The target is the WWE domain of human probable E3 ubiquitin-protein ligase DTX2.

Target sequence: HLFPQHSAPGRGVVWEWLSDDGSWTAYEASVCDYLEQQVARGNQLVDLAPLGYNYTVNYTTHTQTNKTSSFCRSVRR

Starting antibody Fv, with each chain numbered sequentially: VH: QVQLVQSGAEVKKPGASVKVSCKAFGYIFTVYQIHWVRQAPGQGLEWVGWIFPGTGITNYAQKFQGRVTMTRDTSISTAYMELSRLRSDDTAVYYCARALGDRAAFPIWGQGTMVTVSS VL: DIQMTQSPSSVSASVGDRVTIACRASESVDDYLNWYQQRPGKAPQLLIYAASTLDSGVPSRFSGSGSGTDFTLTINSLQPEDFATYYCQQPYNGTHTFGGGTKLEIK

In silico complex, binder last:
Amino acid sequence: HLFPQHSAPGRGVVWEWLSDDGSWTAYEASVCDYLEQQVARGNQLVDLAPLGYNYTVNYTTHTQTNKTSSFCRSVRR
Amino acid sequence: QVQLVQSGAEVKKPGASVKVSCKAFGYIFTVYQIHWVRQAPGQGLEWVGWIFPGTGITNYAQKFQGRVTMTRDTSISTAYMELSRLRSDDTAVYYCARALGDRAAFPIWGQGTMVTVSS
Amino acid sequence: DIQMTQSPSSVSASVGDRVTIACRASESVDDYLNWYQQRPGKAPQLLIYAASTLDSGVPSRFSGSGSGTDFTLTINSLQPEDFATYYCQQPYNGTHTFGGGTKLEIK
């Protein structure tokens, strides 16, 4: 897998993003749940706007992109 | 420490191409965008585009579409900018810079590469 | 593209003076506005990002303000090293635009 899991297989998957200091930061649980839901639907590019965030997450490129500035961060599962 | 080191000055004739390199030190090259910004003598700064080295995805300023190609070699942590069909108004110092944060600011810059286009 | 207009294009001042430099965007860029200092023959250096946040290591005599279309950079009590050219930059619509620069010269 391209994304590490922090919990047992199944519904406890954690997504993380690379912060400016080079450390990995976990998404909030609601974001993790939403990302898993969209993966299950087969979406490769997920807009986080329904959760109030100005980002997209691309599962193919493993990036989070700020929709305004196009600034990219690495993400992992 | 984080550092970007660029290739040396180039002198080219109109119609030629130039390829400038930008080698990254002190951080994980693949996880941050590299931007290219140029500055003609006595003039201001002009954004050329960016590459995300982990994927190779690029985004170019409209002015440079069709003439610029940005690439990278992740095995040597080096980004490249190639500008083709050069003309005299492409004479400039070309900088690479690493973007940081949601406001895509440039806290880290290379030293610049002078490209002179003259007949 | 969003146009960035800086004013003045140049300013003469003395050590110890207070200087204000303006940057105006042709459409709102919210707080997506960064400021750079460039000394002759050197690469630009980031001073301020997000309109008002000082980059690490930048002296507190520098400050930024504004949002939307109108932004200012203020330098209180100019030092000899502050004589340089200053640029604003917006990344708002995924393309970047710099202002034309303001050259700060010793009087």
């Amino acid at each position: 897998h391209l994304f590490p899991q922090h919990s047992a297989p199944g519904r406890g998957v954690v997504w993380e993003w690379l912060s400016d200091d080079g450390s990995w930061t976990a998404y909030e649980a609601s974001v993790c749940d939403y990302l898993e839901q969209q993966v299950a639907r087969g979406n490769q590019l997920v807009d986080l706007a329904p959760l109030g965030y100005n980002y997209t997450v691309n599962y193919t490129t493993h990036t989070q992109t700020n929709k305004t500035s196009s600034f990219c961060r690495s993400v992992r599962r | 420490q984080v550092q970007l080191v660029q290739s040396g000055a180039e002198v080219k004739k109109p119609g030629a191409s130039v390829k400038v390199s930008c080698k990254a030190f002190g951080y994980i090259f693949t996880v941050y965008q590299i931007h290219w910004v140029r500055q003609a003598p006595g003039q201001g700064l002009e954004w050329v585009g960016w590459i995300f080295p982990g994927t190779g995805i690029t985004n170019y300023a409209q002015k440079f579409q069709g003439r610029v190609t940005m690439t990278r070699d992740t095995s040597i942590s080096t980004a490249y900018m190639e500008l083709s069909r050069l003309r005299s108004d492409d004479t400039a110092v070309y900088y690479c810079a690493r973007a940081l944060g949601d406001r895509a600011a440039f806290p880290i810059w290379g030293q610049g590469t002078m490209v002179t286009v003259s007949s | 593209d969003i146009q960035m207009t800086q004013s003045p294009s140049s300013v003469s001042a003395s050590v110890g003076d207070r200087v204000t430099i303006a940057c105006r965007a042709s459409e709102s860029v919210d707080d997506y506005l960064n400021w750079y200092q460039q000394r002759p023959g050197k690469a630009p250096q980031l001073l301020i990002y997000a309109a008002s946040t000082l980059d690490s290591g930048v002296p507190s005599r520098f400050s930024g303000s504004g949002s939307g279309t109108d932004f200012t950079l203020t330098i209180n009590s100019l030092q000899p090293e502050d004589f340089a050219t200053y640029y604003c930059q917006q990344p708002y619509n995924g393309t970047h635009t710099f202002g034309g620069g303001t050259k700060l010269e010793i009087k």

Nothing here is measured; all structures and outcomes are computed predictions.

## Design 1

Heavy-chain Q33, in CDR-H1, hydrogen-bonds to the backbone of target S70. What does mutating Q to N at position 33 do to the interaction?

Result: Nothing notable; the predicted interaction holds. The shorter amide keeps that bond and adds another to the backbone of target C72, while contacts elsewhere come and go. The starting antibody remains the template, the best design so far.

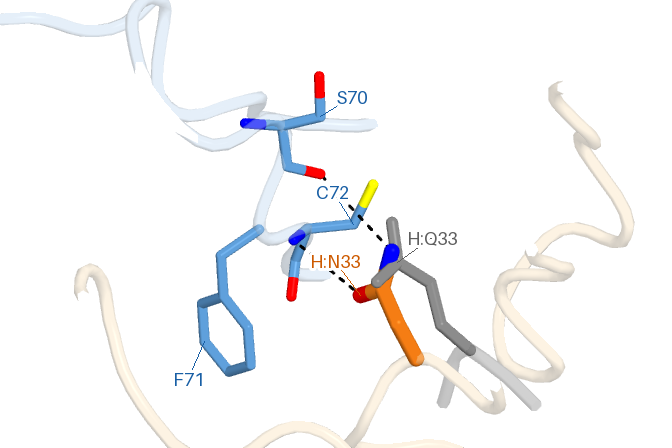
Heavy-chain Q (gray) to N (orange) at position 33, with target S70, F71 and C72 (blue). These views use one predicted model apiece and draw its polar contacts as dashes; a bond that most other predictions lack is treated as absent in the text.

## Design 2

Heavy-chain F52, in CDR-H2, rests against target T63 and C72. Is binding better after mutating F to R at position 52?

Result: No, it is predicted to be slightly worse, and F52 stays. Arginine reaches the same residues, but heavy-chain I57 loses target T61, among other shifts. An aromatic ring may suit this uncharged patch better than a flexible, charged chain.

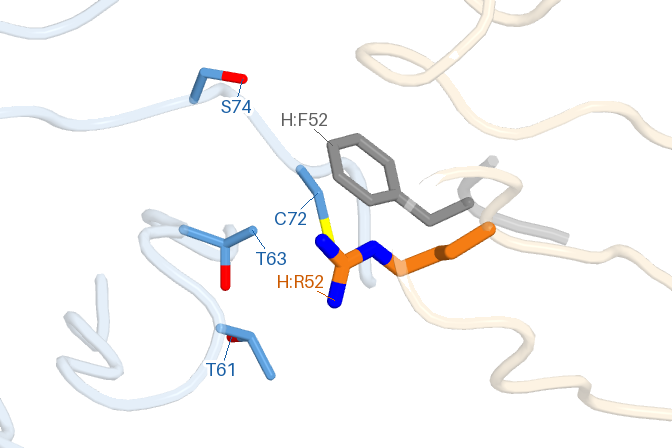
Heavy-chain F to R at position 52, with target T61, T63, C72 and S74.

## Design 3

The heavy chain changes from Y to F at position 32 (CDR-H1) and L to K at position 100 (CDR-H3). Y32 grazes target L18, S19, D20 and G22; L100 lies against target D20. True or false: these mutations would impair recognition?

Result: False; predicted recognition improves slightly, and both enter the template. F32 settles against target D20, while K100 only skims target D20 and F71. Losing the hydroxyl or placing positive charge near the aspartate could help, but neither is tested alone.

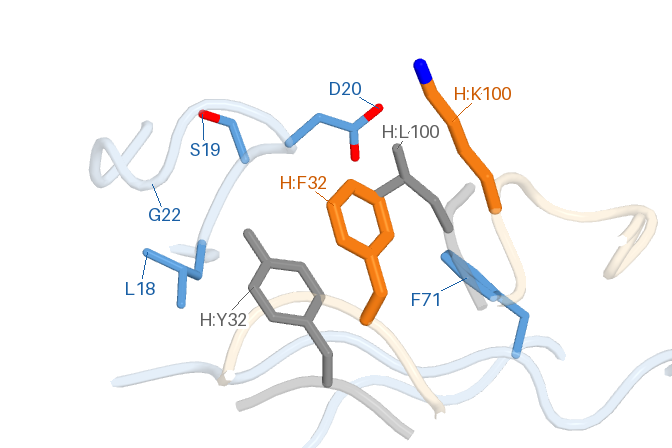
Heavy-chain Y to F at position 32 and L to K at position 100, with target L18, S19, D20, G22 and F71.

## Design 4

Heavy-chain Q33 now contacts target C72 as well as S70, and A104, in CDR-H3, brushes target S69. Do Q to N at position 33 and A to N at position 104 leave the target bound more firmly?

Result: No, far less firmly in the prediction, so the template stands. The antibody cannot be placed reliably, leaving no contacts to explain the drop or divide the blame.

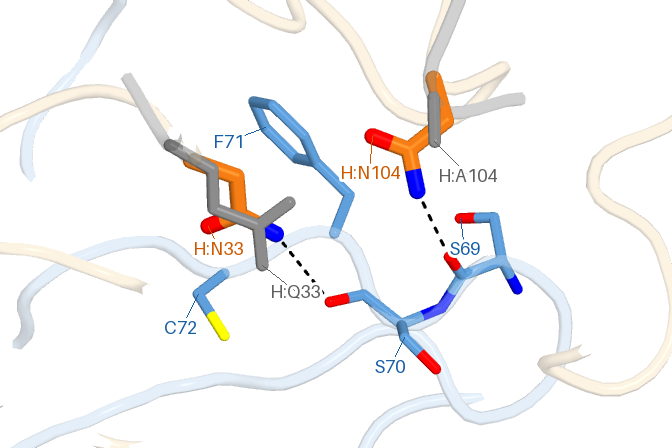
Heavy-chain Q to N at position 33 and A to N at position 104, with target S69 through C72.

## Design 5

This design mutates heavy-chain Q to F at position 33 and A to Y at position 99. Q33 engages target S70 and C72; A99, in CDR-H3, meets target F71. Is binding diminished?

Result: Yes, predicted binding is greatly diminished, and neither mutation is kept. No dependable pose emerges. Phenylalanine cannot supply glutamine's side-chain hydrogen bond, and either ring might crowd the interface, but these remain guesses.

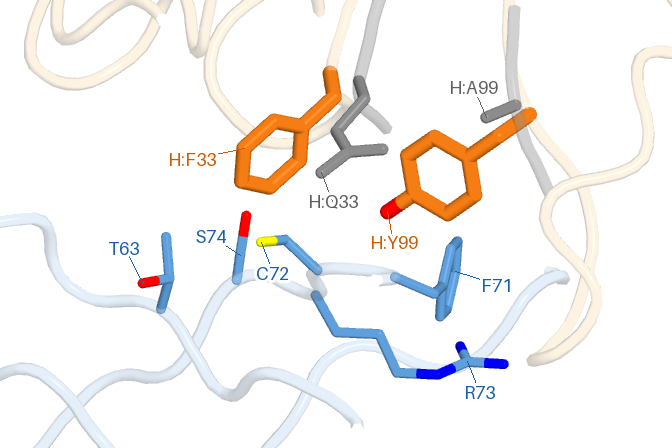
Heavy-chain Q to F at position 33 and A to Y at position 99, with the template overlaid on the new pose beside target T63 and F71 through S74.

## Design 6

Heavy-chain G54, in CDR-H2, lightly touches target S74. What does G to A at position 54 do to the interaction?

Result: It tightens the modelled interaction, and A54 joins the template. The contacts are unchanged and do not explain the gain. Alanine restricts the backbone more than glycine, so it may steady the loop.

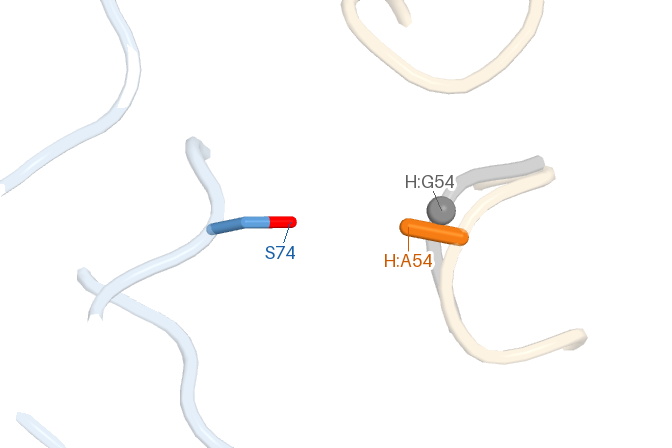
Heavy-chain G to A at position 54, with target S74.

## Design 7

Heavy-chain Q to N at position 33 accompanies light-chain D to Q at position 55. Q33 engages target S70 and C72; D55, in CDR-L2, has no lasting target contact. Is binding better?

Result: No, it is predicted to be worse, and both are dropped. N33 only grazes target S70, F71 and C72, while Q55 finds no steady partner. Light-chain N93 also loses a backbone hydrogen bond with target T68. The shorter amide at position 33 is a plausible cause, though this pair cannot establish it.

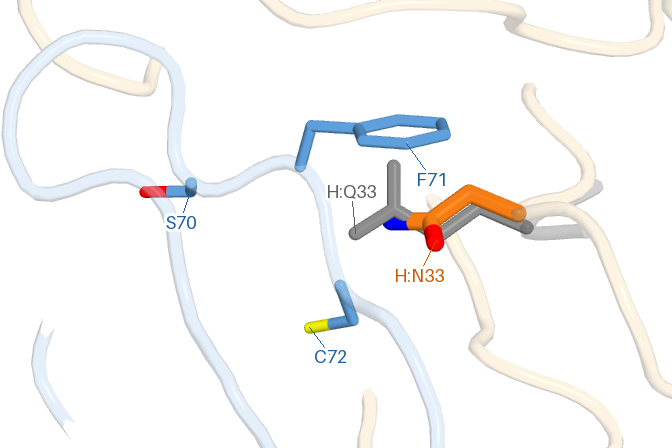
Heavy-chain Q to N at position 33, with target S70, F71 and C72.

## Design 8

Heavy-chain Q to N at position 33 now comes alone, on the current template, where Q33 engages target S70 and C72. True or false: it would impair recognition?

Result: True, predicted recognition is impaired, so Q33 stays. N33 again loses the hydrogen bond, although heavy-chain W50 gains contact with target S70 and C72. Design 7's decline therefore needs no light-chain explanation. In Design 1, asparagine keeps the bond at no cost, suggesting that its shorter reach suffices only in some surroundings.

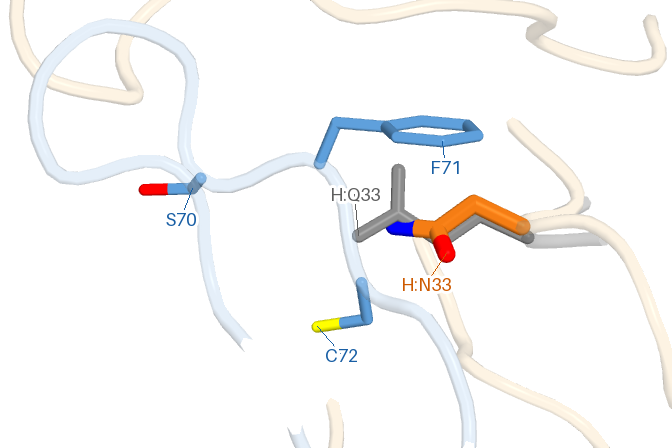
Heavy-chain Q to N at position 33, beside target S70 through C72.

## Design 9

Heavy-chain T55 (CDR-H2) skims target T61 and T63, and light-chain G94 (CDR-L3) shares a backbone hydrogen bond with target T68. Do T to H at position 55 and G to H at position 94 leave the target bound more firmly?

Result: No, about as firmly by prediction, and the template stands. H55 hydrogen-bonds to target S74 and the backbone of target T61 and H62. H94 keeps the backbone bond and adds bonds to target S70 and the backbone of target K67. The cost of stripping water from these polar groups may cancel the gains.

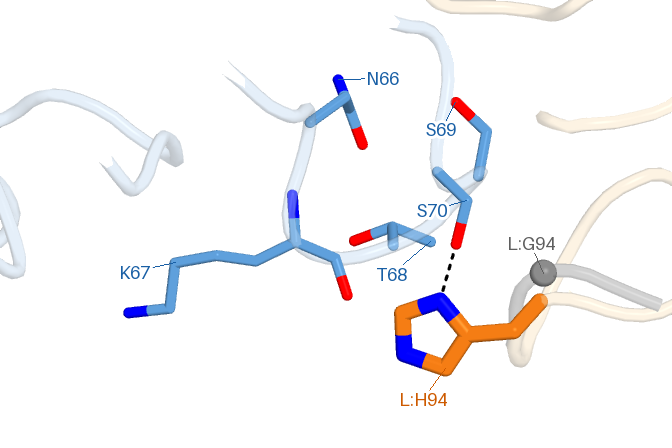
Light-chain G to H at position 94, with target N66 through S70.

## Design 10

Heavy-chain F32 rests against target D20. Is binding diminished by F to H at position 32?

Result: Yes, computed binding is slightly diminished, and F32 stays. Histidine still meets target D20, as heavy-chain K100 now does, so the contacts do not explain the decline. This position may prefer a less polar ring.

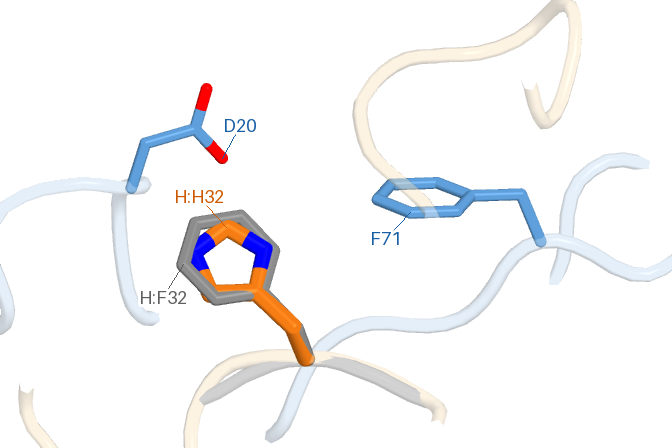
Heavy-chain F to H at position 32, with target D20 and F71.

## Design 11

Heavy-chain D102, in CDR-H3, nestles against target Y55 and N66 and hydrogen-bonds to both, while its backbone bonds to target S69. What does D to T at position 102 do to the interaction?

Result: It greatly loosens the predicted interaction, so D102 stays. Threonine keeps the backbone bond and touches target H1, but loses target Y55 and N66. Heavy-chain Q33 and A99 also slip from target C72 and F71, respectively. The carboxylate probably anchors the loop through bonds that threonine's hydroxyl cannot reproduce.

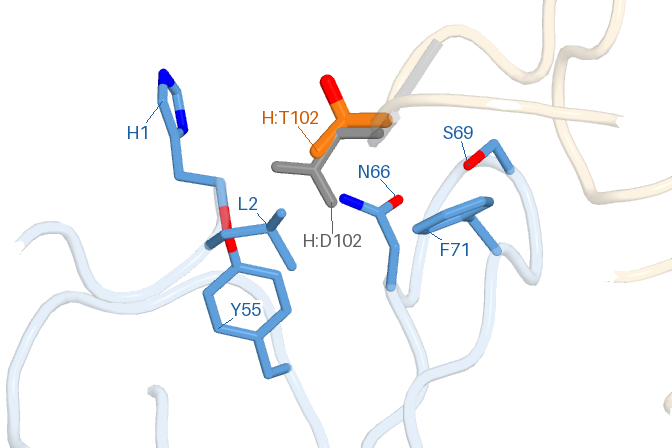
Heavy-chain D to T at position 102, with target H1, Y55, N66 and S69.

## Design 12

Heavy-chain P107, in CDR-H3, makes no persistent contact with the target. Is binding better after P to D at position 107?

Result: Better, yes, as modelled, and D107 enters the template. It makes no persistent contact either, while heavy-chain A99 loses target F71 and light-chain N93 loses its bond with target T68. The contacts cannot explain the gain; altered loop shape or charge might.

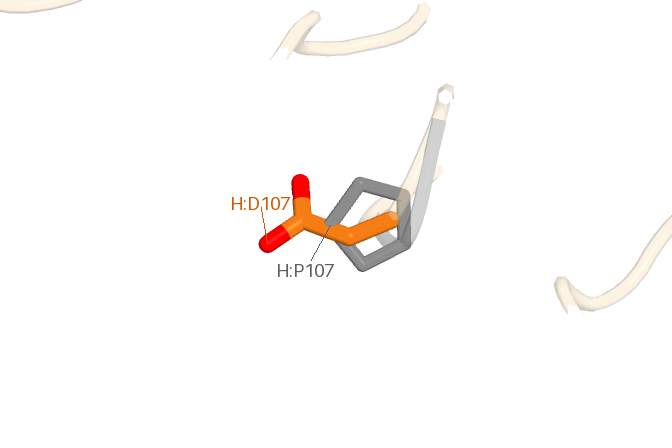
Heavy-chain P to D at position 107, with no target residue near enough to draw.

## Design 13

Heavy-chain I28, in CDR-H1, leans on target G22. True or false: I to T at position 28 would impair recognition?

Result: False; predicted recognition stays about steady, and the template is unchanged. The smaller, polar threonine merely brushes target D21 and G22, suggesting that isoleucine's packing contributes little.

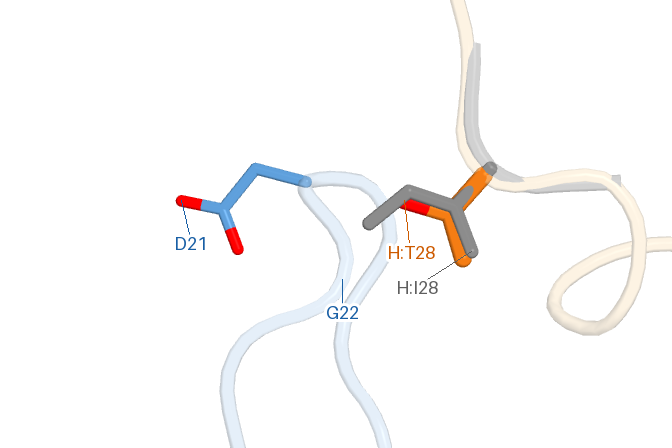
Heavy-chain I to T at position 28, with target D21 and G22.

## Design 14

Heavy-chain V31, in CDR-H1, sits against target L18 and D20. Does V to H at position 31 leave the target bound more firmly?

Result: No, less firmly in the prediction, so V31 stays. Histidine retains target L18 but loses D20, and heavy-chain Q33 loses target C72, although light-chain N93 regains its backbone bond. A compact, nonpolar side chain probably fits better here.

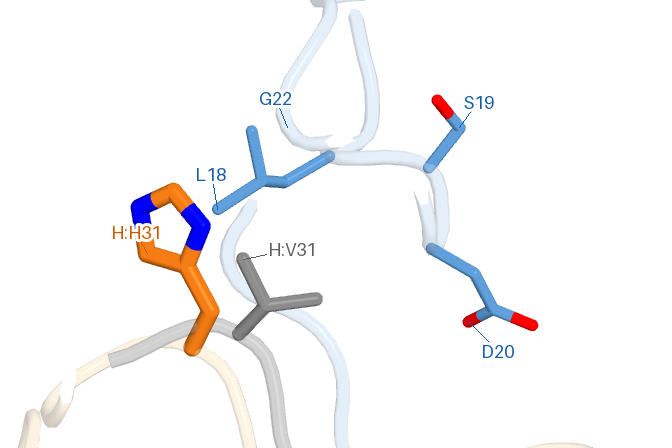
Heavy-chain V to H at position 31, with target L18, S19, D20 and G22.

## What the predictions favor

The best overall is Design 12: VH: QVQLVQSGAEVKKPGASVKVSCKAFGYIFTVFQIHWVRQAPGQGLEWVGWIFPATGITNYAQKFQGRVTMTRDTSISTAYMELSRLRSDDTAVYYCARAKGDRAAFDIWGQGTMVTVSS VL: DIQMTQSPSSVSASVGDRVTIACRASESVDDYLNWYQQRPGKAPQLLIYAASTLDSGVPSRFSGSGSGTDFTLTINSLQPEDFATYYCQQPYNGTHTFGGGTKLEIK

Its heavy chain carries Y to F at position 32, G to A at position 54, L to K at position 100 and P to D at position 107. Predicted binding is far better than at the start, with moderate confidence in the interface.

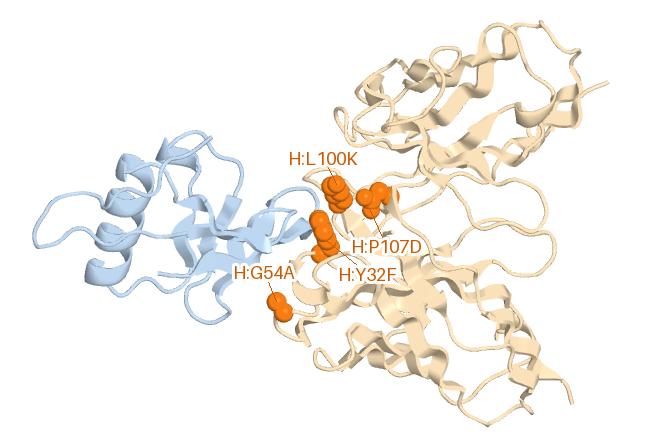
The final complex, with the target pale blue, the antibody pale orange and mutated side chains as orange spheres.

On the heavy chain, the predictions favor aspartate at 102 for target Y55 and N66, and glutamine at 33 to reach the backbone of target S70. They prefer compact valine at 31 beside target L18 and D20, and nonpolar rings at 32 by target D20 and at 52 by target T63, C72 and R73. Alanine at 54 and aspartate at 107 appear to help indirectly. Light-chain Y32 and Y92 cover the target loop around T68, though neither is tested.

The predictions argue against threonine at heavy-chain 102, a shorter amide at 33, large rings at 33 and 99 together, and histidine at 31. More mildly, they disfavor histidine at 32 and arginine at 52. Extra hydrogen bonds alone do not guarantee better predicted binding.